# Side-chain changes in a minibinder against CDP-paratose 2-epimerase

The binder covers a largely hydrophobic surface of CDP-paratose 2-epimerase from Chloroflexota, formed by a helix, exposed strand segments and neighbouring loops. All structures and effects described here come from computational prediction of the interface, not from measurement.

Target sequence: MNIEITRKKNNLYRLHDKTIVNASVDDTFNFFSSADNLNFITPPWLRFNIETPRPITMKKNTIIDYKLKLHMISVRWRSLIELWDPPNSFVDKQLIGPYNHWRHLHKIIRLSDKETVVEDIVDYRIPFGFLGRAINYFYVKKDLVKIFSYRKNQIVSYFNN

Starting binder: DDALFAEAEPHLSPEQLRKYRRIKRRAERFARENPDGDGGLSPAEQVKRTLIVAMMYLYNLDR

The two are predicted to dock like this:
């Protein structure tokens, strides 16, 4: 699998990945609307912990608070659901977290009645200007590849087994 | 190794630097106590990655 990270203008980076799953568009989209499934696809070493009280109703402008352990430090992350367009797409954007910018577009694309593409497009920016370029190259890019590789494997495992 | 962090320090406030140094001491202590590493990373690499995240996070909390 080829998770691609490219540099865009203004020190923005784009992570791009596609995963084919054996499910309908509707079943695939509904998978992402559950907090338990978000936990399932997040690597266990991140100690992903959703702090927003359940039940969480996913819709435009929903805010989700959680904590992650990034290596040896725990960080608070606040996400805004910027777009919620079932069964086609949704967007989460960082409001609080380690990135200068983080916007994750999820596209759910029908191939057939039984096959769906999950496309992940993450636009992110690291603080510190030019220094952020070195930080991405040596550290952040590698971490993100590991995280999204795990996510892909869990999504495939859930739908194709 | 320290050159990357030296370039970042001027961007942090005195309070952010205090928190950063506390995180650094904790990470370095953990690395000494766990010399085999973790997650396929050496203790030194774990420290470096921790400090990178700490700089990014502390910087953005005060914007």
């Amino acid at each position: 699998m080829n998770i691609e990270i490219t540099r865009k203008k203004n020190n923005l980076y784009r992570l791009h990945d596609k995963t084919i799953v054996n499910a309908s568009v509707d079943d695939t989209f509904n998978f992402f609307s559950s907090a338990d499934n978000l936990n399932f696809i997040t690597p266990p070493w991140l100690r992903f912990n959703i702090e927003t009280p359940r039940p969480i109703t996913m819709k435009k402008n929903t805010i989700i608070d959680y904590k992650l352990k990034l290596h040896m430090i725990s960080v608070r992350w606040r996400s805004l659901i910027e777009l919620w367009d079932p069964p086609n797409s949704f967007v989460d954007k960082q409001l609080i977290g380690p990135y200068n910018h983080w916007r994750h577009l999820h596209k759910i694309i029908r191939l057939s009645d039984k096959e769906t593409v999950v496309e992940d497009i993450v636009d992110y920016r690291i603080p510190f200007g030019f220094l952020g370029r070195a930080i991405n190259y040596f550290y952040v890019k590698k971490d993100l590849v590991k995280i999204f590789s795990y996510r892909k494997n869990q999504i495939v495992s859930y739908f194709n087994n | 190794d320290d050159a990357l962090f030296a370039e970042a320090e001027p961007h942090l406030s005195p309070e952010q630097l205090r928190k950063y140094r506390r995180i650094k001491r904790r990470a370095e202590r953990f690395a000494r106590e766990n010399p085999d590493g973790d997650g396929g990373l050496s203790p030194a690499e774990q420290v470096k990655r921790t400090l990178i995240v700490a700089m990014m996070y502390l910087y953005n909390l005060d914007r």

The binder has three helices and 63 residues; every residue numbered higher belongs to the target. Each round is compared with the parent sequence, the best design up to that point.

## Round 1: p.Glu7Ala and p.His11Phe

In the binder's first helix, Glu7 touches target Leu131 and His11 touches target Phe128. With these changes, predicted binding improves, and both are carried forward. Ala7 keeps its contact, Phe11 reaches both target residues, and Leu4 gains Ala134. Nonpolar side chains probably suit this greasy patch better than polar ones.

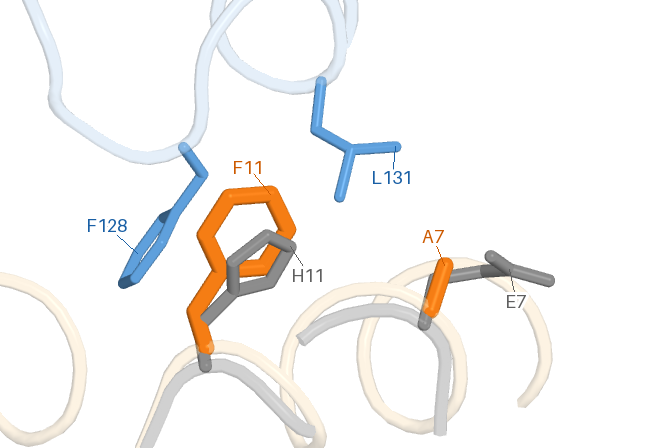
p.His11Phe and p.Glu7Ala beside Phe128 and Leu131, with old side chains gray, new ones orange and target residues blue. Here and below, any dashes link polar atoms that lie close in one sampled model; the text counts only contacts that most of the models share.

## Round 2: p.Ala8Val and p.Phe30Arg

Ala8 grazes Leu131, while Phe30, in the second helix, rests against Met72. Against the parent sequence, the predicted advantage goes to the variant, which replaces it. Val8 contacts Phe128 and Leu131, whereas Arg30 only brushes Met72. Fuller hydrophobic packing by valine is a plausible cause, though neither change is tested alone.

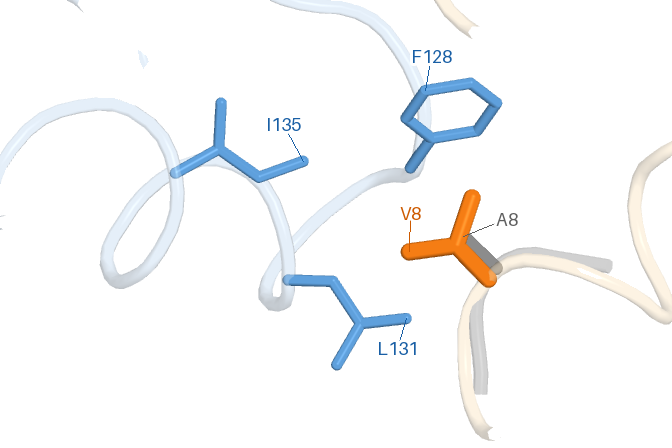
p.Ala8Val with target Phe128, Leu131 and Ile135.

## Round 3: p.Ala7Thr and p.Tyr59Arg

Ala7 touches Leu131, and Tyr59, in the third helix, lies against Pro127 and Phe128. The variant loses much predicted affinity and is discarded. Both new residues keep those partners, but Leu4 leaves Leu131 and Arg49 loses its hydrogen bond to the Tyr139 backbone. Arginine may replace an aromatic ring poorly on this nonpolar loop.

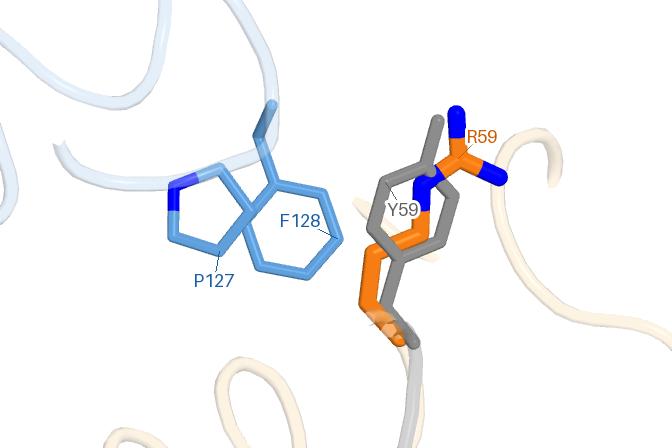
p.Tyr59Arg with target Pro127 and Phe128.

## Round 4: p.Phe11Leu, p.Ile23Arg and p.Tyr57Phe

Phe11 spans Phe128 and Leu131, and Ile23 grazes Ile73. Tyr57 lies across Val75, Arg76, Gly97 and Pro98, hydrogen-bonding to the Arg76 backbone. So changed, the binder is predicted to bind far less readily, and the parent sequence stays. Leu11 misses Leu131, Arg23 brings charge against Ile73, and Phe57 packs without the hydrogen bond. Any of these could contribute.

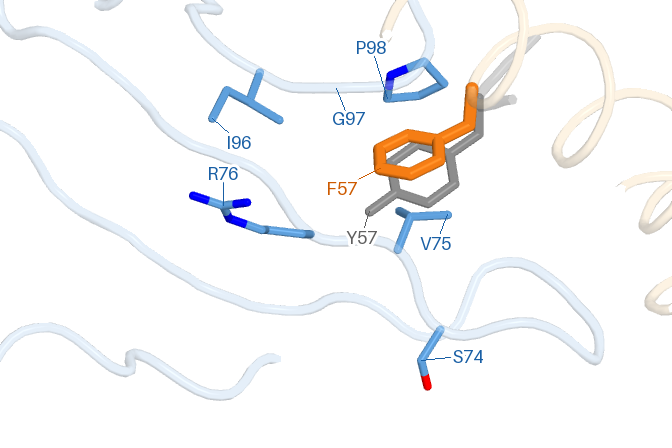
p.Tyr57Phe with target Val75, Arg76, Gly97 and Pro98.

## Round 5: p.Ile23Val, p.Leu41Lys and p.Lys48Ala

Ile23 and the loop residue Leu41 lightly touch Ile73 and His71, respectively, while Lys48 leans on Tyr139. Per the model, these changes probably lower affinity sharply, and they are dropped. Val23 still grazes Ile73, Ala48 hardly reaches Tyr139, and the first helix sheds contacts. Lys41 sits near target Lys146, suggesting charge repulsion.

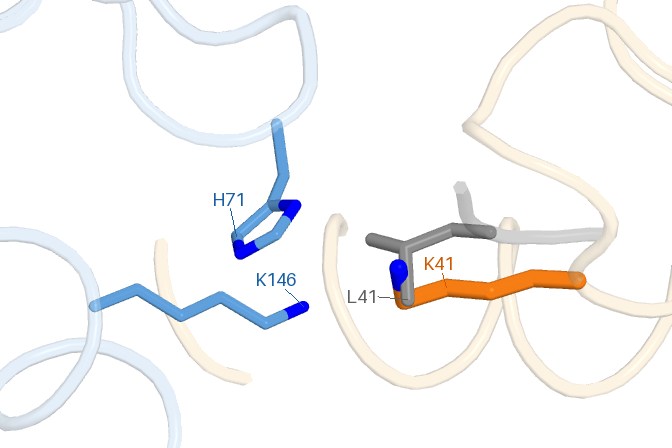
p.Leu41Lys with target His71 and Lys146.

## Round 6: p.Ala7Met, p.Ala27Gly and p.Ala54Glu

Ala7 contacts Leu131, while Ala27 and Ala54 skim Met72 and Ile73. Predicted binding suffers severely, and the variant is rejected. The model cannot place it reliably, so no contacts explain the result. Glycine may destabilise the second helix, or glutamate may be unwelcome beside hydrophobic Ile73.

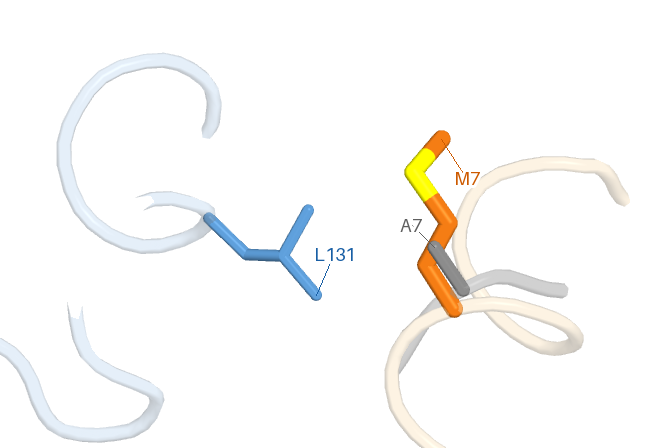
p.Ala7Met with target Leu131.

## Round 7: p.Lys48Gly, p.Arg49His and p.Val53Thr

In the third helix, Lys48 touches Tyr139, and Val53 touches Leu70 and Ile73. Arg49 contacts His71, hydrogen-bonds to the Tyr139 backbone and forms a salt bridge with Asp143, close to positively charged Lys142. The predicted advantage lies with the variant, which becomes the parent sequence.

His49 hydrogen-bonds to His71 and Asp143 and still rests on Tyr139. Thr53 keeps valine's partners, and Gly48 scarcely touches the target. Histidine may satisfy this polar site while avoiding repulsion from Lys142.

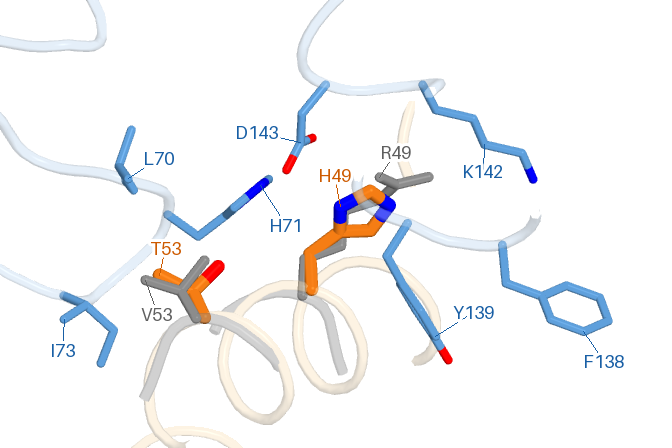
p.Arg49His and p.Val53Thr with target Leu70, His71, Ile73, Tyr139, Lys142 and Asp143.

## Round 8: p.Glu45Arg and p.Tyr57Phe

Glu45 has no stable target partner, while Tyr57 hydrogen-bonds to the Arg76 backbone. The variant loses considerable predicted affinity and is set aside. Arg45 also finds no partner, and Phe57 again packs without the bond. This points to the missing hydroxyl, although an indirect effect of Arg45 remains possible.

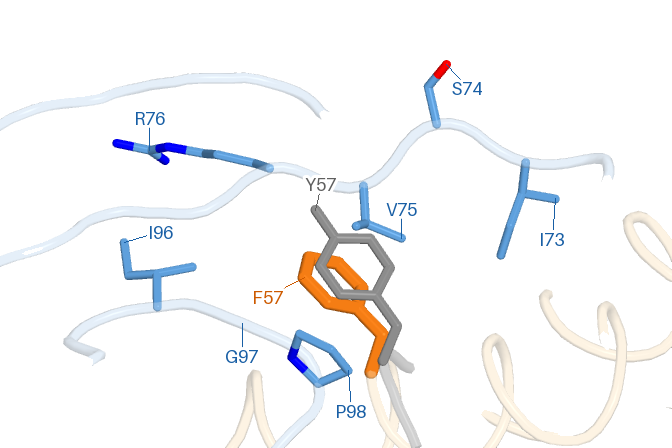
p.Tyr57Phe with target Val75, Arg76, Gly97 and Pro98.

## Round 9: p.Asp1Met and p.Asn60Ala

Terminal Asp1 brushes Phe138 and Tyr139, and Asn60 hydrogen-bonds to the backbone of Pro98 and Tyr99. The changed binder is predicted to bind about as before, so the parent sequence stands. Met1 settles against both aromatic rings, while Ala60 touches Pro98 without hydrogen bonds. Either both effects are small or they cancel.

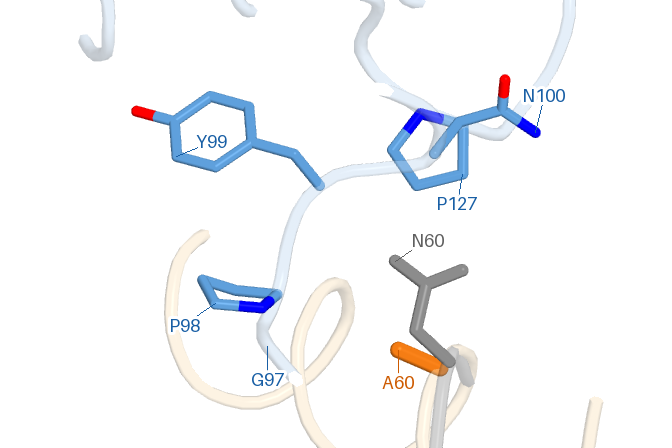
p.Asn60Ala with target Pro98 and Tyr99.

## Round 10: p.Asp1Met, p.Gly37Ala and p.Ala44Glu

Asp1 grazes Phe138 and Tyr139; Gly37 and Ala44 make no lasting target contact. Per the model, these changes probably leave affinity much the same, and none is kept. Ala37 and Glu44 stay clear of the target. Met1 again covers both rings, suggesting that packing at this terminus adds little.

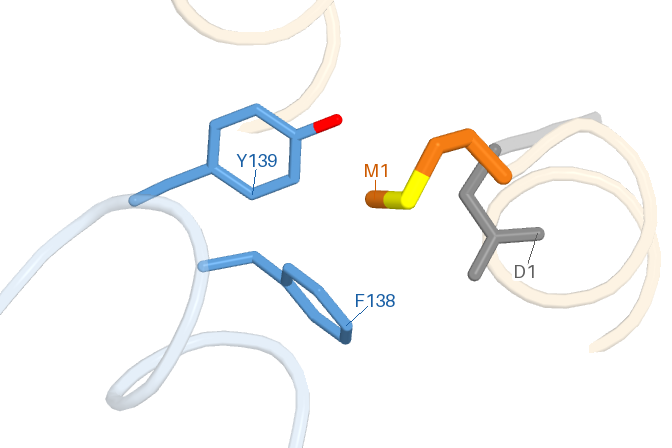
p.Asp1Met with target Phe138 and Tyr139.

## Round 11: p.Ile23Ala, p.Ala27Val and p.Met55Tyr

Ile23, Ala27 and Met55 rest against Ile73, Met72 and Phe128, respectively. Predicted binding suffers greatly, and the changes are abandoned. Ala23 no longer reaches the target, while Val27 and Tyr55 keep their partners. Lost cover over Ile73, or crowding by the bulkier residues, may be responsible.

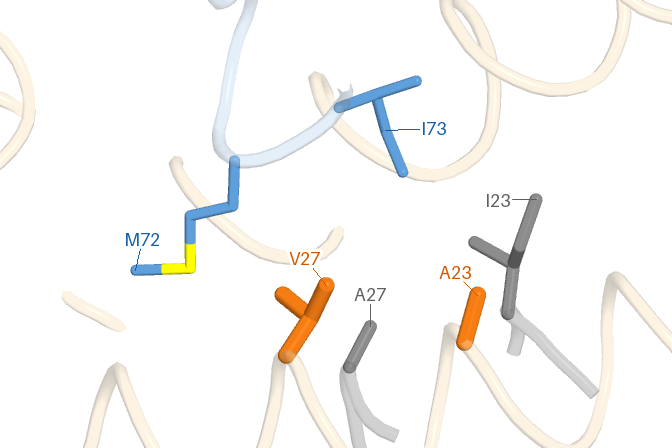
p.Ala27Val and p.Ile23Ala with target Met72 and Ile73.

## Round 12: p.His49Arg and p.Thr53Val

His49 bridges His71 and Asp143, and Thr53 contacts Leu70 and Ile73. These changes restore the starting residues while retaining Gly48. The predicted advantage goes to the parent sequence, which stays. Val53 keeps the same partners; Arg49 regains its salt bridge, but also its proximity to Lys142. The His49–Thr53 pair therefore appears useful in itself, though their shares remain unresolved.

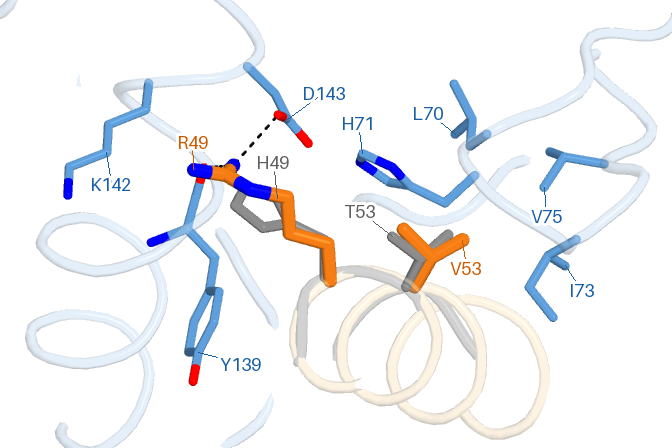
p.His49Arg and p.Thr53Val with target Leu70, His71, Ile73, Lys142 and Asp143.

## Round 13: p.Leu4Ile and p.Phe5Lys

Leu4 sits against Ala134, Ile135 and Tyr139 of the target helix, and Phe5 also touches Tyr139. The variant loses predicted affinity and is not retained. Ile4 trades Tyr139 for Phe138, and Lys5 hydrogen-bonds to Tyr139. That bond apparently cannot replace nonpolar packing around the ring.

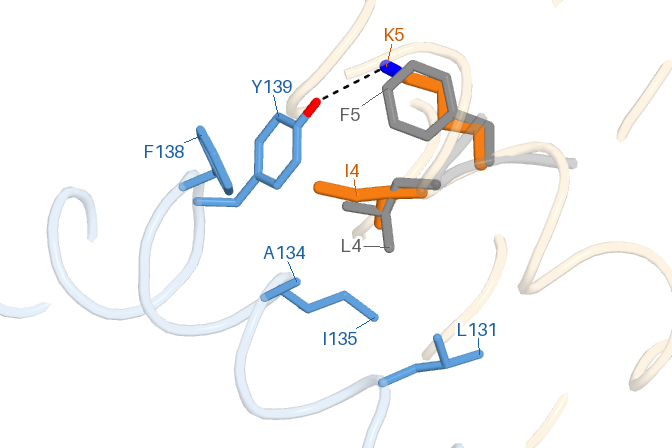
p.Leu4Ile and p.Phe5Lys with target Ala134, Ile135, Phe138 and Tyr139.

## Round 14: p.Leu4Trp and p.Tyr57Glu

Leu4 contacts Ala134, Ile135 and Tyr139, while Tyr57 covers Val75, Arg76 and Pro98. The changed binder is predicted to bind much less readily and is discarded. Trp4 shifts from Tyr139 to Phe138. Glu57 keeps the Arg76 backbone bond but packs only against Val75, so that bond may be insufficient without a ring.

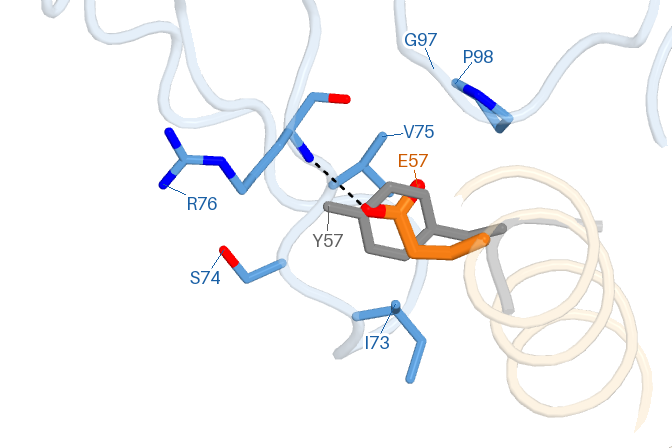
p.Tyr57Glu with target Val75, Arg76 and Pro98.

## Round 15: p.Leu4Pro and p.Phe5Trp

Leu4 and Phe5 flank Tyr139, with Leu4 also reaching Ala134 and Ile135. Per the model, these changes probably lower affinity substantially, so neither is kept. Trp5 still touches Tyr139, but Pro4 has no stable contact. Proline probably removes a hydrophobic anchor and may distort the helix.

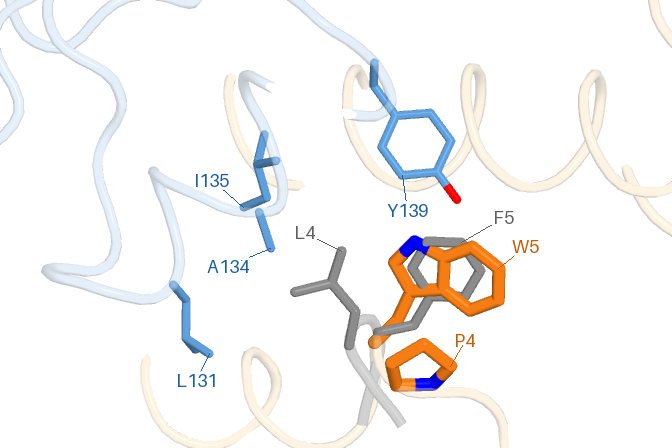
p.Leu4Pro and p.Phe5Trp with target Ala134, Ile135 and Tyr139.

## Round 16: p.Glu28Ile and p.Asn60Ala

Glu28 lacks a steady target contact, while Asn60 bonds to the Pro98 and Tyr99 backbone. Predicted binding is essentially unaffected, and the parent sequence remains. Ile28 stays off the target, and Ala60 again keeps only its Pro98 packing. Together with round 9, this suggests that the asparagine's hydrogen bonds are dispensable.

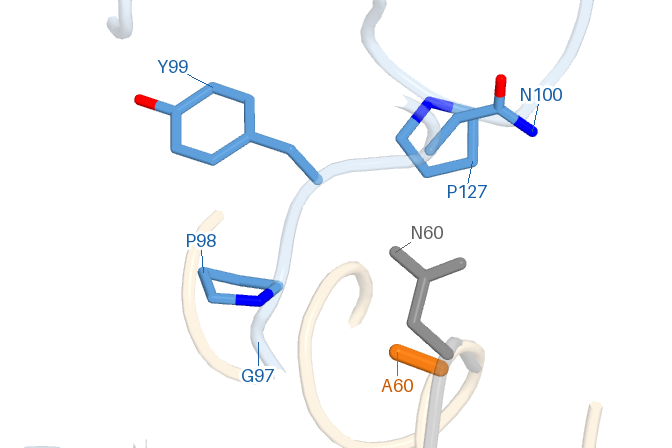
p.Asn60Ala with target Pro98 and Tyr99.

## Round 17: p.Asp1Val and p.Val8Phe

Asp1 skims Phe138 and Tyr139, and Val8 contacts Phe128. The parent sequence holds a large predicted advantage and is retained. Val1 loses touch with the target. Phe8 adds Leu131 and Ile135, but Leu4 loses Ala134 and Ile135, and Phe5 loses Tyr139. The larger ring may lever the first helix away.

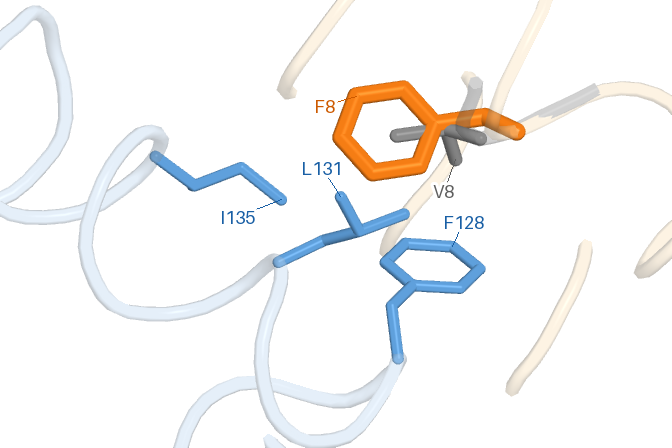
p.Val8Phe with target Phe128, Leu131 and Ile135.

## Round 18: p.Ala7Arg and p.Tyr57His

Ala7 touches Leu131, and Tyr57 combines ring packing with its Arg76 backbone bond. The variant roughly keeps its predicted affinity and is not adopted. Arg7 still contacts Leu131, so this position apparently accepts a long side chain. His57 lies against Ile73, Val75 and Arg76 and bonds to the Ser74 backbone. Like tyrosine, it offers both a ring and a hydrogen bond, which may explain the tolerance.

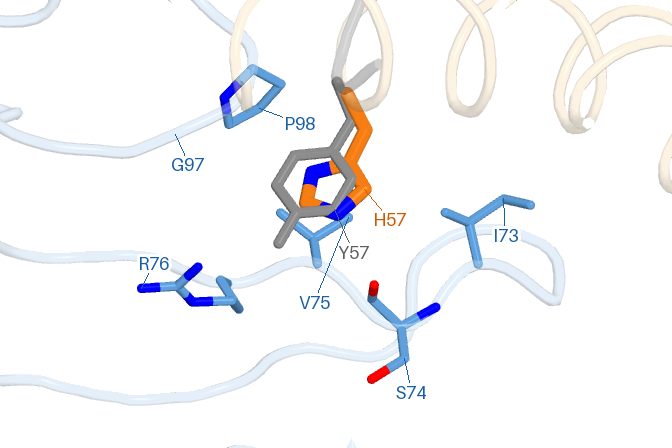
p.Tyr57His with target Ile73, Ser74, Val75 and Arg76.

## What the target favors

The best design comes from round 7 and carries p.Glu7Ala, p.Ala8Val, p.His11Phe, p.Phe30Arg, p.Lys48Gly, p.Arg49His and p.Val53Thr. Its interface is confidently modelled, and its predicted binding far exceeds that of the starting binder.

Final binder: DDALFAAVEPFLSPEQLRKYRRIKRRAERRARENPDGDGGLSPAEQVGHTLITAMMYLYNLDR

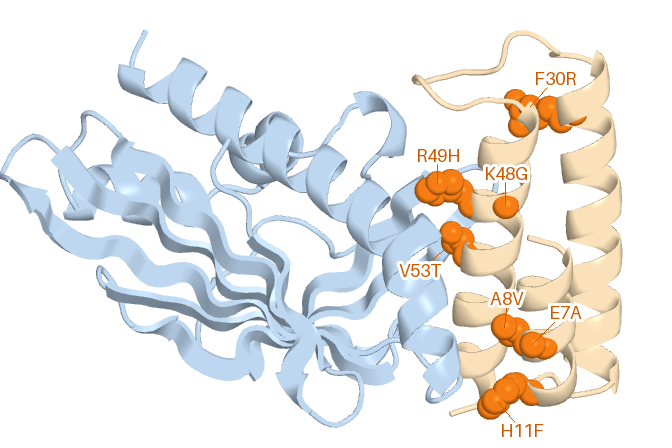
The final complex, with the target pale blue, the binder pale orange and side chains that differ from the start as orange spheres.

Because changes come in groups, individual preferences remain inferences. The predictions favor a fitted hydrophobic face on the binder's first helix: Leu4 and Phe5 around target Tyr139, and Val8 and Phe11 around Phe128. Nonpolar Ile23 and Ala27 cover Ile73 and Met72, while Ile52, Met55, Met56 and Tyr59 extend the packing along the third helix.

They also favor histidine at 49, between His71 and Asp143, paired with threonine at 53, and a ring at 57 that can hydrogen-bond to the target strand's backbone. Positions 1 and 60 appear more forgiving.

The predictions disfavor positive charge near Lys142 or Lys146, a bulky ring at 8, replacements of Leu4 that abandon Tyr139, and residues at 57 that offer only packing or only polarity.